Tuning a minibinder against a cyclic nucleotide-binding domain protein

The target is a cyclic nucleotide-binding domain-containing protein from Flavobacteriaceae, or possibly one domain of it. Its site spans strands, helices and loops, mixing hydrophobic side chains with polar and charged ones.

Target sequence: MKPYYKEAFDFINTFQPVPVSVYNTLYNIASYKEIKQGEKLLDLGVVPQKIYFITKGVIRSYILLSNGKEITTTLYNPLMFFASFRALLKEEPTNLIYVALTDCHVFEIDYDTFYDLCKKDINLMTLYSKFLEYLILRSEARFVELSSKEAKERYLLLRERIPNLDNIIPQYQIAAALGITPVQLSRVRAKL

Starting binder, 64 residues in two helices: SREKAKAELEKRLIEKAEEFIEAQEDVDENADDGDDDDKFDEAEDKAEKAFREFRFLLFLFILL

Predicted starting complex, target first:
């Protein structure tokens, strides 16, 4: 097994111990990609087909308004699964754009291929249900964070999530991810 | 109908997104007034409220 798959499989094992055959299936259907800084992983208007797992770098998701303004929704750091899942499941064009803020390493799996295999293998379907639980719990935790925590605490949590955050991500992108302006972020950082 | 309700929710989401952006611009304007901390704090509170309203609608509409 190649070394760069180890991190992905170790992370999966924290959800649900599964037979070696499940890991072999994932190895056979997953594609490894390197994404350069500034490249879009998923652009507006595309119907998503894939689920992703990031092992290096930071991906930004955002909404593009008609006046050209961007609103950052999430930063994805290593060892996170993600997809424009609503659009994927509904077979509709994505409302969210995904772009690399750094050079990134990702695994991708075609959703239909994965789900068809789940229908034939209860162990793989069990893993999929654990993945769905993970997505729900992550979304709930993020909602609670954004609704109940102030900008300073949100910033400190983001620094914990992304080691070396301020050196690898531009300050204006950090501010956007926190829902504050660069001036507000500067003031938050000065008071640490 | 579901289609009409979806269109209405999308319209509200965009309206809240625009309100949030405007509130952030007000924060920047009051940062330039540096000697009036009360105006800056009020602008920050308004922007935070707008942010949370937008994120709540986004959570309802585009979950993940």
């Amino acid at each position: 097994m190649k070394p760069y798959y180890k991190e992905a499989f170790d992370f999966i094992n924290t959800f649900q111990p599964v037979p070696v055959s499940v890991y072999n299936t994932l190895y056979n259907i997953a594609s490894y990609k390197e994404i350069k800084q500034g490249e879009k992983l998923l652009d507006l208007g595309v119907v998503p087909q894939k689920i992703y797992f990031i092992t290096k770098g930071v991906i930004r998701s955002y909404i593009l308004l008609s006046n050209g303004k961007e609103i950052t929704t999430t930063l994805y750091n290593p060892l996170m699964f993600f997809a424009s899942f609503r659009a994927l499941l509904k077979e509709e064009p994505t409302n969210l754009i995904y772009v690399a803020l750094t050079d990134c390493h990702v695994f991708e799996i075609d959703y239909d291929t994965f789900y068809d295999l789940c229908k034939k293998d209860i162990n793989l379907m069990t893993l999929y249900s654990k993945f769905l639980e993970y997505l729900i719990l992550r979304s709930e935790a993020r909602f609670v964070e954004l609704s109940s925590k102030e900008a300073k605490e949100r910033y400190l949590l983001l620094r914990e999530r992304i080691p070396n955050l301020d050196n690898i991500i531009p300050q204006y992108q950090i501010a956007a991810a926190l829902g504050i302006t660069p001036v507000q972020l500067s003031r938050v950082r000065a008071k640490l | 109908s579901r289609e009409k309700a979806k269109a209405e929710l999308e319209k509200r989401l965009i309206e809240k997104a625009e309100e949030f952006i405007e509130a952030q611009e007000d924060v920047d304007e009051n940062a330039d007034d540096g000697d009036d901390d009360d105006k800056f704090d009020e602008a920050e509170d308004k922007a935070e409220k707008a942010f949370r309203e937008f994120r709540f609608l986004l959570f309802l509409f585009i979950l993940l």

Every structure and binding verdict here is computed, not measured. Each mutant is made from, and compared with, the best design so far, called the working design. Target residues are marked as such; all others are the binder's.

Which better describes p.Ala17Val + p.Val27Tyr + p.Asp28Ser + p.Ile62Asp: a stronger predicted binder than the working design, or a weaker one?

Result: A much weaker one. Originally, Ala17, Val27 and Asp28 meet target Leu65, Gln184 and Thr181, respectively. The mutant cannot be placed reliably, so its contacts offer no explanation.

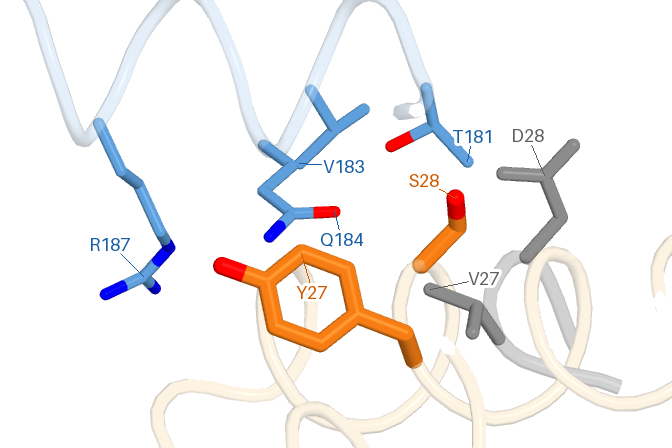
Mutations p.Val27Tyr + p.Asp28Ser, old side chains gray and new ones orange, with target Thr181, Val183, Gln184 and Arg187 in blue. Only one of the repeated predictions is pictured each time, with dashes for its possible hydrogen bonds; the text follows the consensus of the predictions, so the two can differ.

Does p.Phe40Trp + p.Phe51Trp hurt predicted binding?

Result: Yes, badly. Trp40 keeps target Arg187 and adds target Val183 and Gln184; Trp51 keeps target Leu146 and Gly179 and adds target Leu178. These gains do not explain the loss, though the larger rings may fit awkwardly.

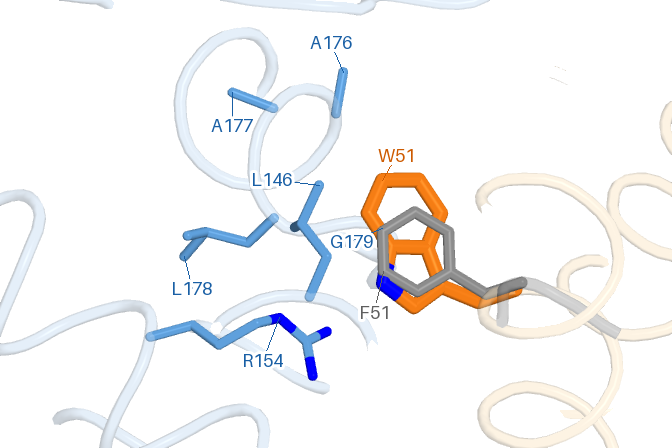
Mutation p.Phe51Trp with target Leu146, Leu178 and Gly179.

What does p.Arg55Lys + p.Phe56Asn do to computed affinity?

Result: Reduces it. Lys55 retains arginine's hydrogen bond to the backbone of target Thr73 but no longer packs against that residue. Asn56 only grazes target Phe143, so lost aromatic packing may contribute.

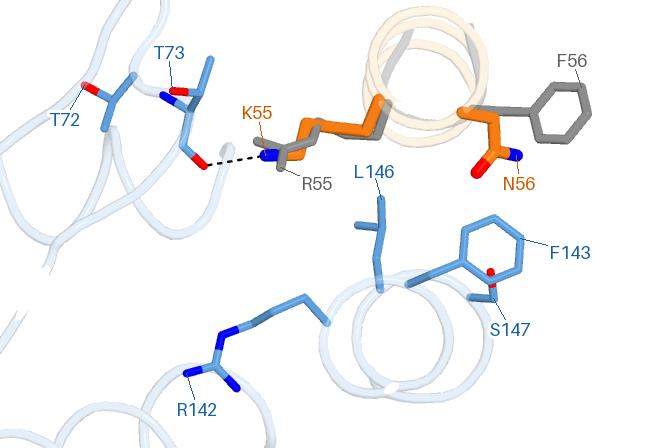
Mutations p.Arg55Lys + p.Phe56Asn with target Thr73, Phe143 and Leu146.

Will p.Glu25Gly + p.Leu58Ser let the modelled binder engage more strongly?

Result: No, less strongly. Gly25 loses the salt bridge to target Lys69, and Ser58 gives up leucine's contacts with target Ile63 and Thr73. Both seem too short to reach the strands.

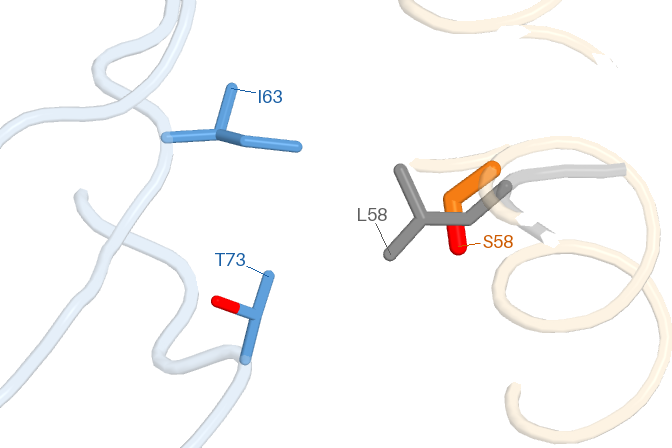
Mutation p.Leu58Ser with target Ile63 and Thr73.

Evaluate p.Leu58His + p.Ile62Glu: is it predicted to be better, worse or equivalent?

Result: A better binder, which becomes the working design. His58 covers target Ile63 and Thr73 as leucine did. Glu62, like isoleucine, only skims the target, but its charge may suit nearby target Arg86. Leu64 also gains a backbone hydrogen bond with target Lys90. Neither mutation can be credited alone.

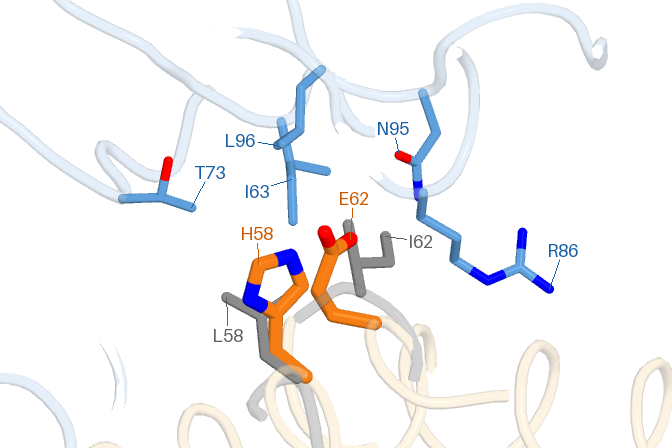
Mutations p.Leu58His + p.Ile62Glu with target Ile63, Thr73 and Arg86.

How does p.Gln24His + p.Glu44Ile + p.Glu62Lys + p.Leu64Phe affect expected binding?

Result: It impairs binding severely, leaving no trustworthy pose. The side chains that hydrogen-bond to target Gly179 and Gln184 are replaced, and Lys62 might repel target Arg86.

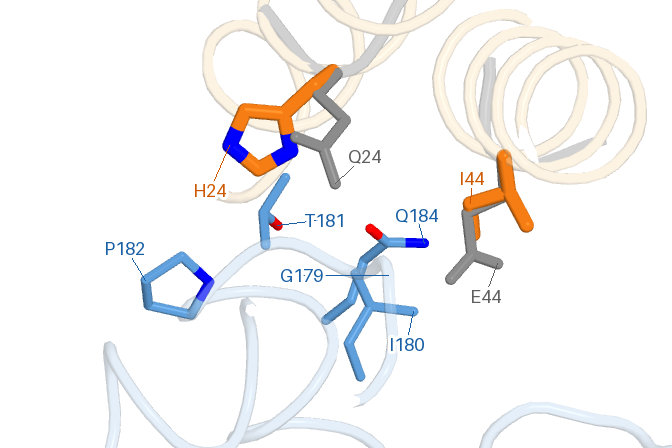
Mutations p.Gln24His + p.Glu44Ile, laid onto the working design's pose, with target Gly179, Thr181 and Gln184.

Is p.Phe20Tyr + p.Ala31Arg + p.Phe40His + p.Phe59Tyr a stronger or weaker predicted binder?

Result: A far weaker one. Both tyrosines keep the old partners, and His40 adds a hydrogen bond to target Arg187. However, Arg31 loses alanine's contact with target Val183, and Glu44 trades its bond to target Gln184 for a salt bridge with target Arg187, suggesting a disturbed fit along this helix.

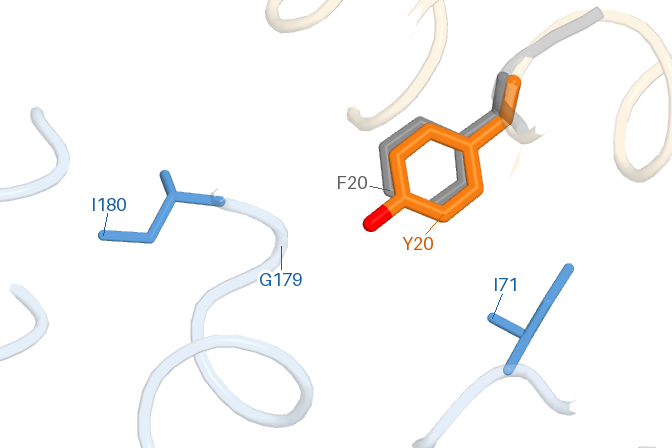
Mutation p.Phe20Tyr with target Ile71, Gly179 and Ile180.

Does p.Phe51Met + p.Arg52Tyr hurt modelled binding?

Result: Yes, it does. Met51 still meets target Leu146 and Gly179 but loses target Arg154. Tyr52 rests on target Ser147 without arginine's hydrogen bonds to the backbone of target Leu146 and Lys149, a plausible cost.

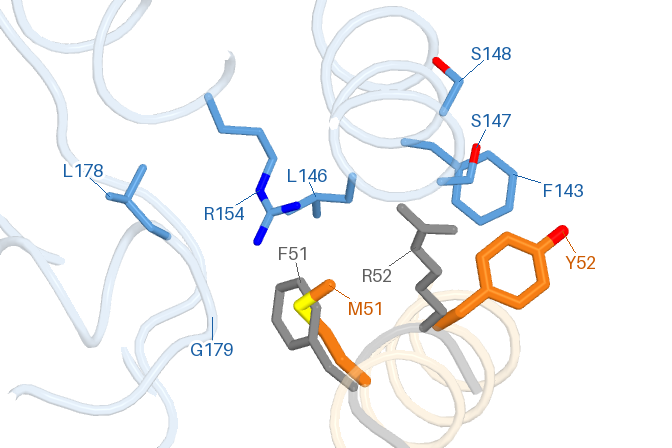
Mutations p.Phe51Met + p.Arg52Tyr with target Leu146, Ser147 and Gly179.

What does p.Ala17Ser + p.Phe51Trp do to predicted affinity?

Result: Reduces it. Ser17 stays against target Leu65, while Trp51 exchanges target Arg154 for target Leu178. A hydroxyl may suit leucine poorly, and tryptophan at 51 again accompanies a loss, but neither effect is isolated.

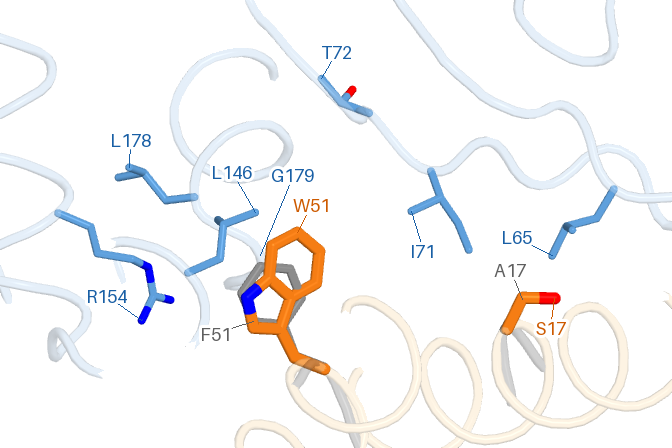
Mutations p.Ala17Ser + p.Phe51Trp with target Leu65, Leu146 and Leu178.

Is p.Phe20Leu + p.Gln24Lys expected to engage the target more strongly?

Result: No, less strongly. Leu20 keeps target Ile71, and Lys24 lies against target Ile180 and Thr181. Both let go of target Gly179, whose exposed backbone probably suits the original flat ring and hydrogen-bonding amide.

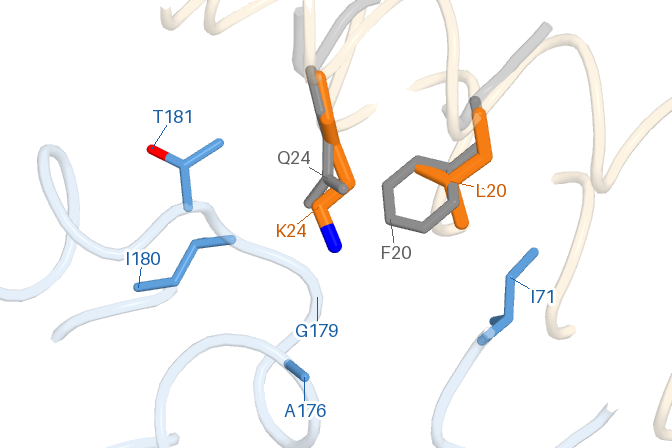
Mutations p.Phe20Leu + p.Gln24Lys with target Ile71, Gly179 and Thr181.

Evaluate p.Gln24Met + p.Phe40Tyr + p.Phe51Ile + p.Arg52Lys: better, worse or equivalent in prediction?

Result: A much worse binder, with uncertain placement. Gln24 and Arg52 both hydrogen-bond to target backbone in the working design. Methionine cannot donate such a bond and lysine offers fewer, which may matter.

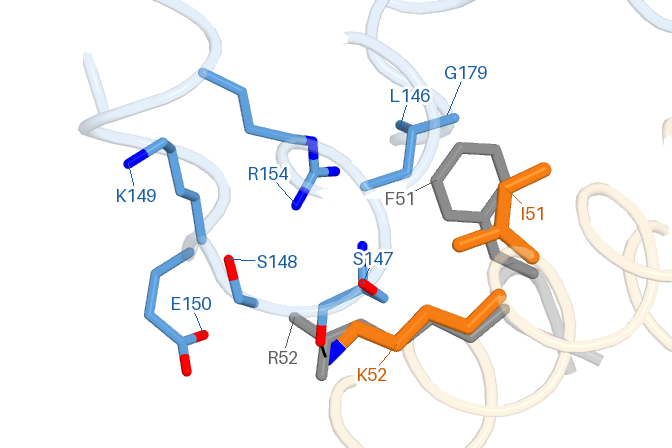
Mutations p.Phe51Ile + p.Arg52Lys with target Leu146, Lys149 and Gly179.

How does p.Phe40Ile + p.Phe51Gln + p.Phe54Met + p.Glu62Asp affect computed binding?

Result: It impairs binding greatly, and no dependable arrangement emerges. Removing three aromatic rings, including Phe54 on target Ile63 and Ile71, may strip too much hydrophobic surface.

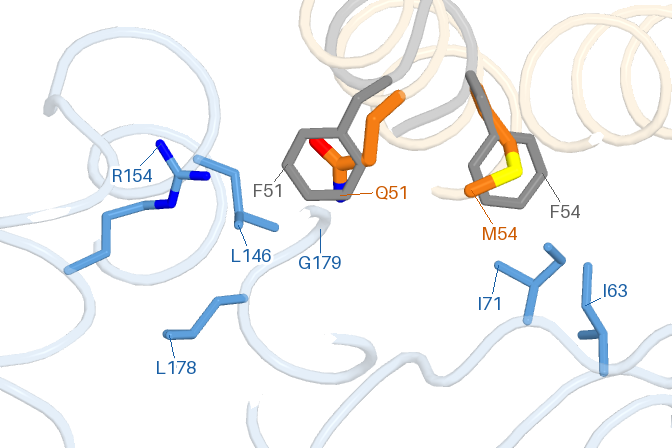
Mutations p.Phe51Gln + p.Phe54Met with target Ile63, Ile71 and Leu146.

Which describes p.Phe20Trp + p.Phe56Met: a stronger modelled binder or a weaker one?

Result: A far weaker one. Trp20 keeps the old partners, and Met56 extends from target Phe143 to target Leu146 and Ser147. Yet Ile21 leaves target Ile71, Gln24 loses its backbone bond and Glu25 its salt bridge. The bulky indole may displace its neighbours.

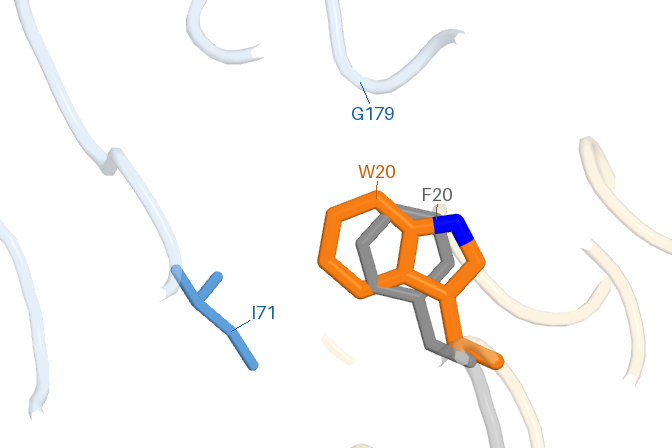
Mutation p.Phe20Trp with target Ile71 and Gly179.

Does p.Ala17Arg + p.Asp32Glu hurt predicted binding?

Result: Yes, severely. Arg17 meets target Ile71 instead of target Leu65, the binder shifts, and Phe20 and Ile21 lose target Ile71. Position 32 has no stable contact either way, so crowding by arginine is a plausible cause.

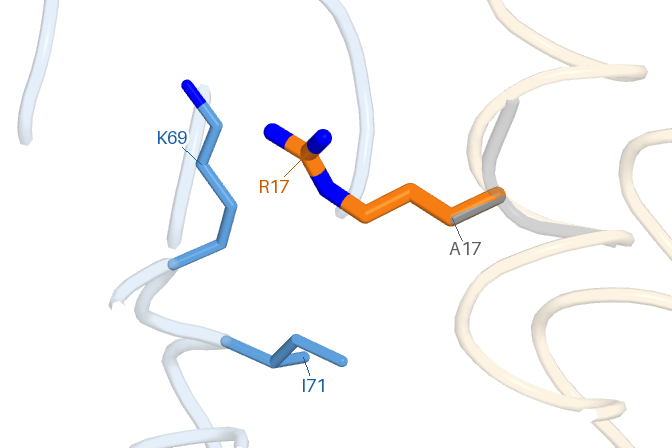
Mutation p.Ala17Arg, with the old binder laid onto the new pose, beside target Lys69 and Ile71.

What does p.Lys6Arg + p.Asp28Ser + p.Phe40Lys + p.Arg52Glu do to expected affinity?

Result: Reduces it sharply. Arg6 gains a salt bridge to target Glu92, but Ser28 hardly reaches target Thr181, and Lys40 puts positive charge beside target Arg187. The backbone bonds from position 52 vanish, as does Glu48's bridge to target Arg154. The losses apparently outweigh the gains.

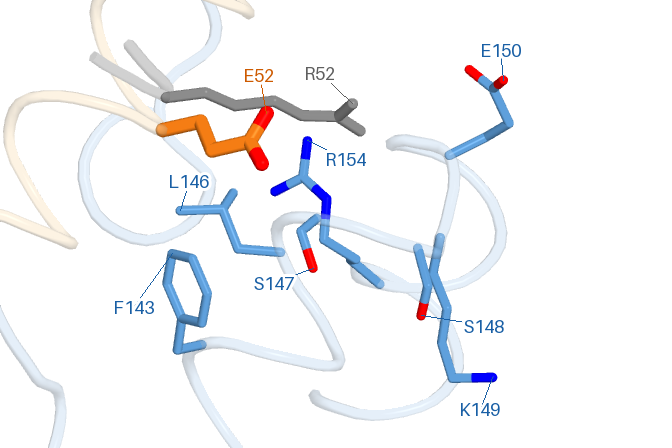
Mutation p.Arg52Glu with target Leu146, Ser147, Lys149 and Arg154.

Will p.Glu44Leu + p.Arg52Leu let the modelled binder engage more strongly?

Result: No, much less strongly. Leucine side chains cannot hydrogen-bond to target Gln184 or the backbone of target Leu146 and Lys149, and Glu48 again loses its bridge. These spots appear to need polar partners.

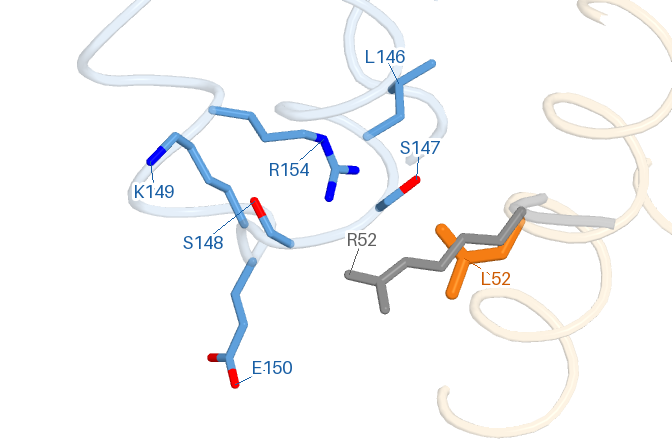
Mutation p.Arg52Leu with target Leu146, Lys149 and Arg154.

Evaluate p.Arg55Thr + p.Phe59Met: a better, worse or equivalent predicted binder?

Result: About equivalent, so the working design stays. Thr55 loses target Thr73 but removes a positive charge near target Arg142. Met59 keeps target Phe143 and adds target Arg142, so gains and losses may cancel.

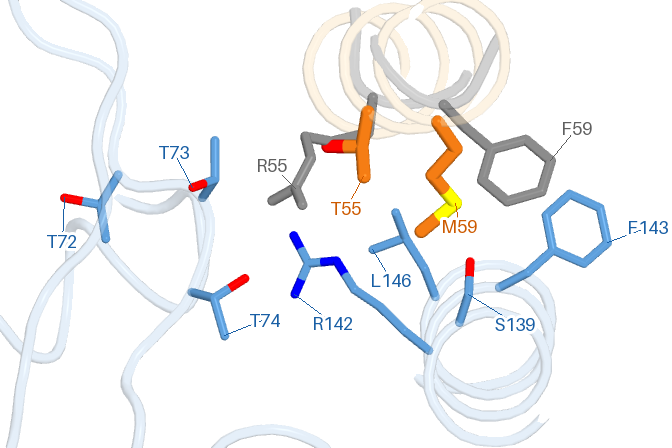
Mutations p.Arg55Thr + p.Phe59Met with target Thr73, Arg142 and Phe143.

How does p.Lys6His + p.Asp28Asn + p.Asp37Glu + p.Phe59Tyr affect predicted binding?

Result: It enhances binding, and all four mutations are kept. His6 replaces a like-charge pairing with a hydrogen bond to target Arg86, and the longer Glu37 forms a new salt bridge with target Arg187. Tyr59 keeps target Phe143 and adds target Ser139, while Asn28 touches target Thr181 without the former hydrogen bond. Better charge matching may explain the shared gain.

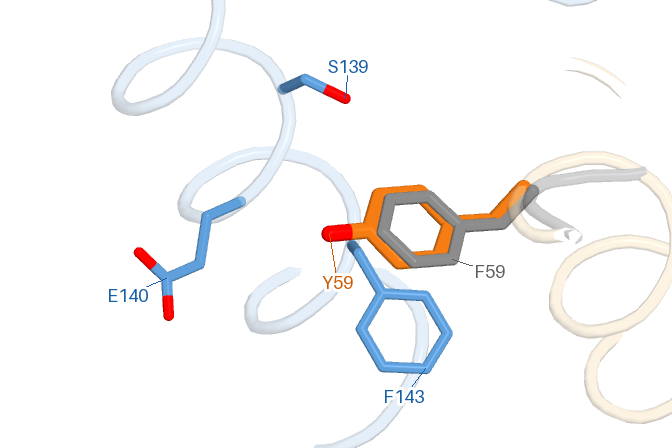
Mutation p.Phe59Tyr with target Ser139, Glu140 and Phe143.

The best design overall carries p.Lys6His + p.Asp28Asn + p.Asp37Glu + p.Leu58His + p.Phe59Tyr + p.Ile62Glu. It is predicted to bind far better than the start, with a confidently modelled interface.

Final sequence: SREKAHAELEKRLIEKAEEFIEAQEDVNENADDGDDEDKFDEAEDKAEKAFREFRFLHYLFELL

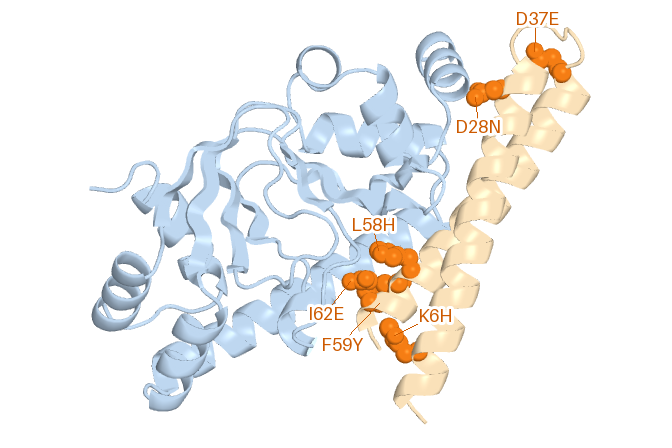
The final complex, target pale blue and binder pale orange, with side chains that differ from the start as orange spheres.

The predictions favor a closely fitted hydrophobic centre: Phe20 and Phe54 on target Ile71, Phe51 on target Leu146 and Gly179, and Phe56 and Tyr59 on target Phe143. They favor a small residue at 17 and enough bulk at 58 to reach the strands. Positions 55 and 59 appear more tolerant.

Around this centre, they favor hydrogen bonds from Gln24 and Arg52 to target backbone, Glu44 to target Gln184, and His6 to target Arg86. Glutamates at 25, 37 and 48 pair with target Lys69, Arg187 and Arg154, respectively, and Phe40 also rests on target Arg187.

Because the mutations come in groups, these preferences remain inferences. The predictions argue against tryptophan at 20 or 51, bulk at 17, positive charge at 40, and hydrophobic replacements for the hydrogen-bonding side chains at 24, 44 and 52.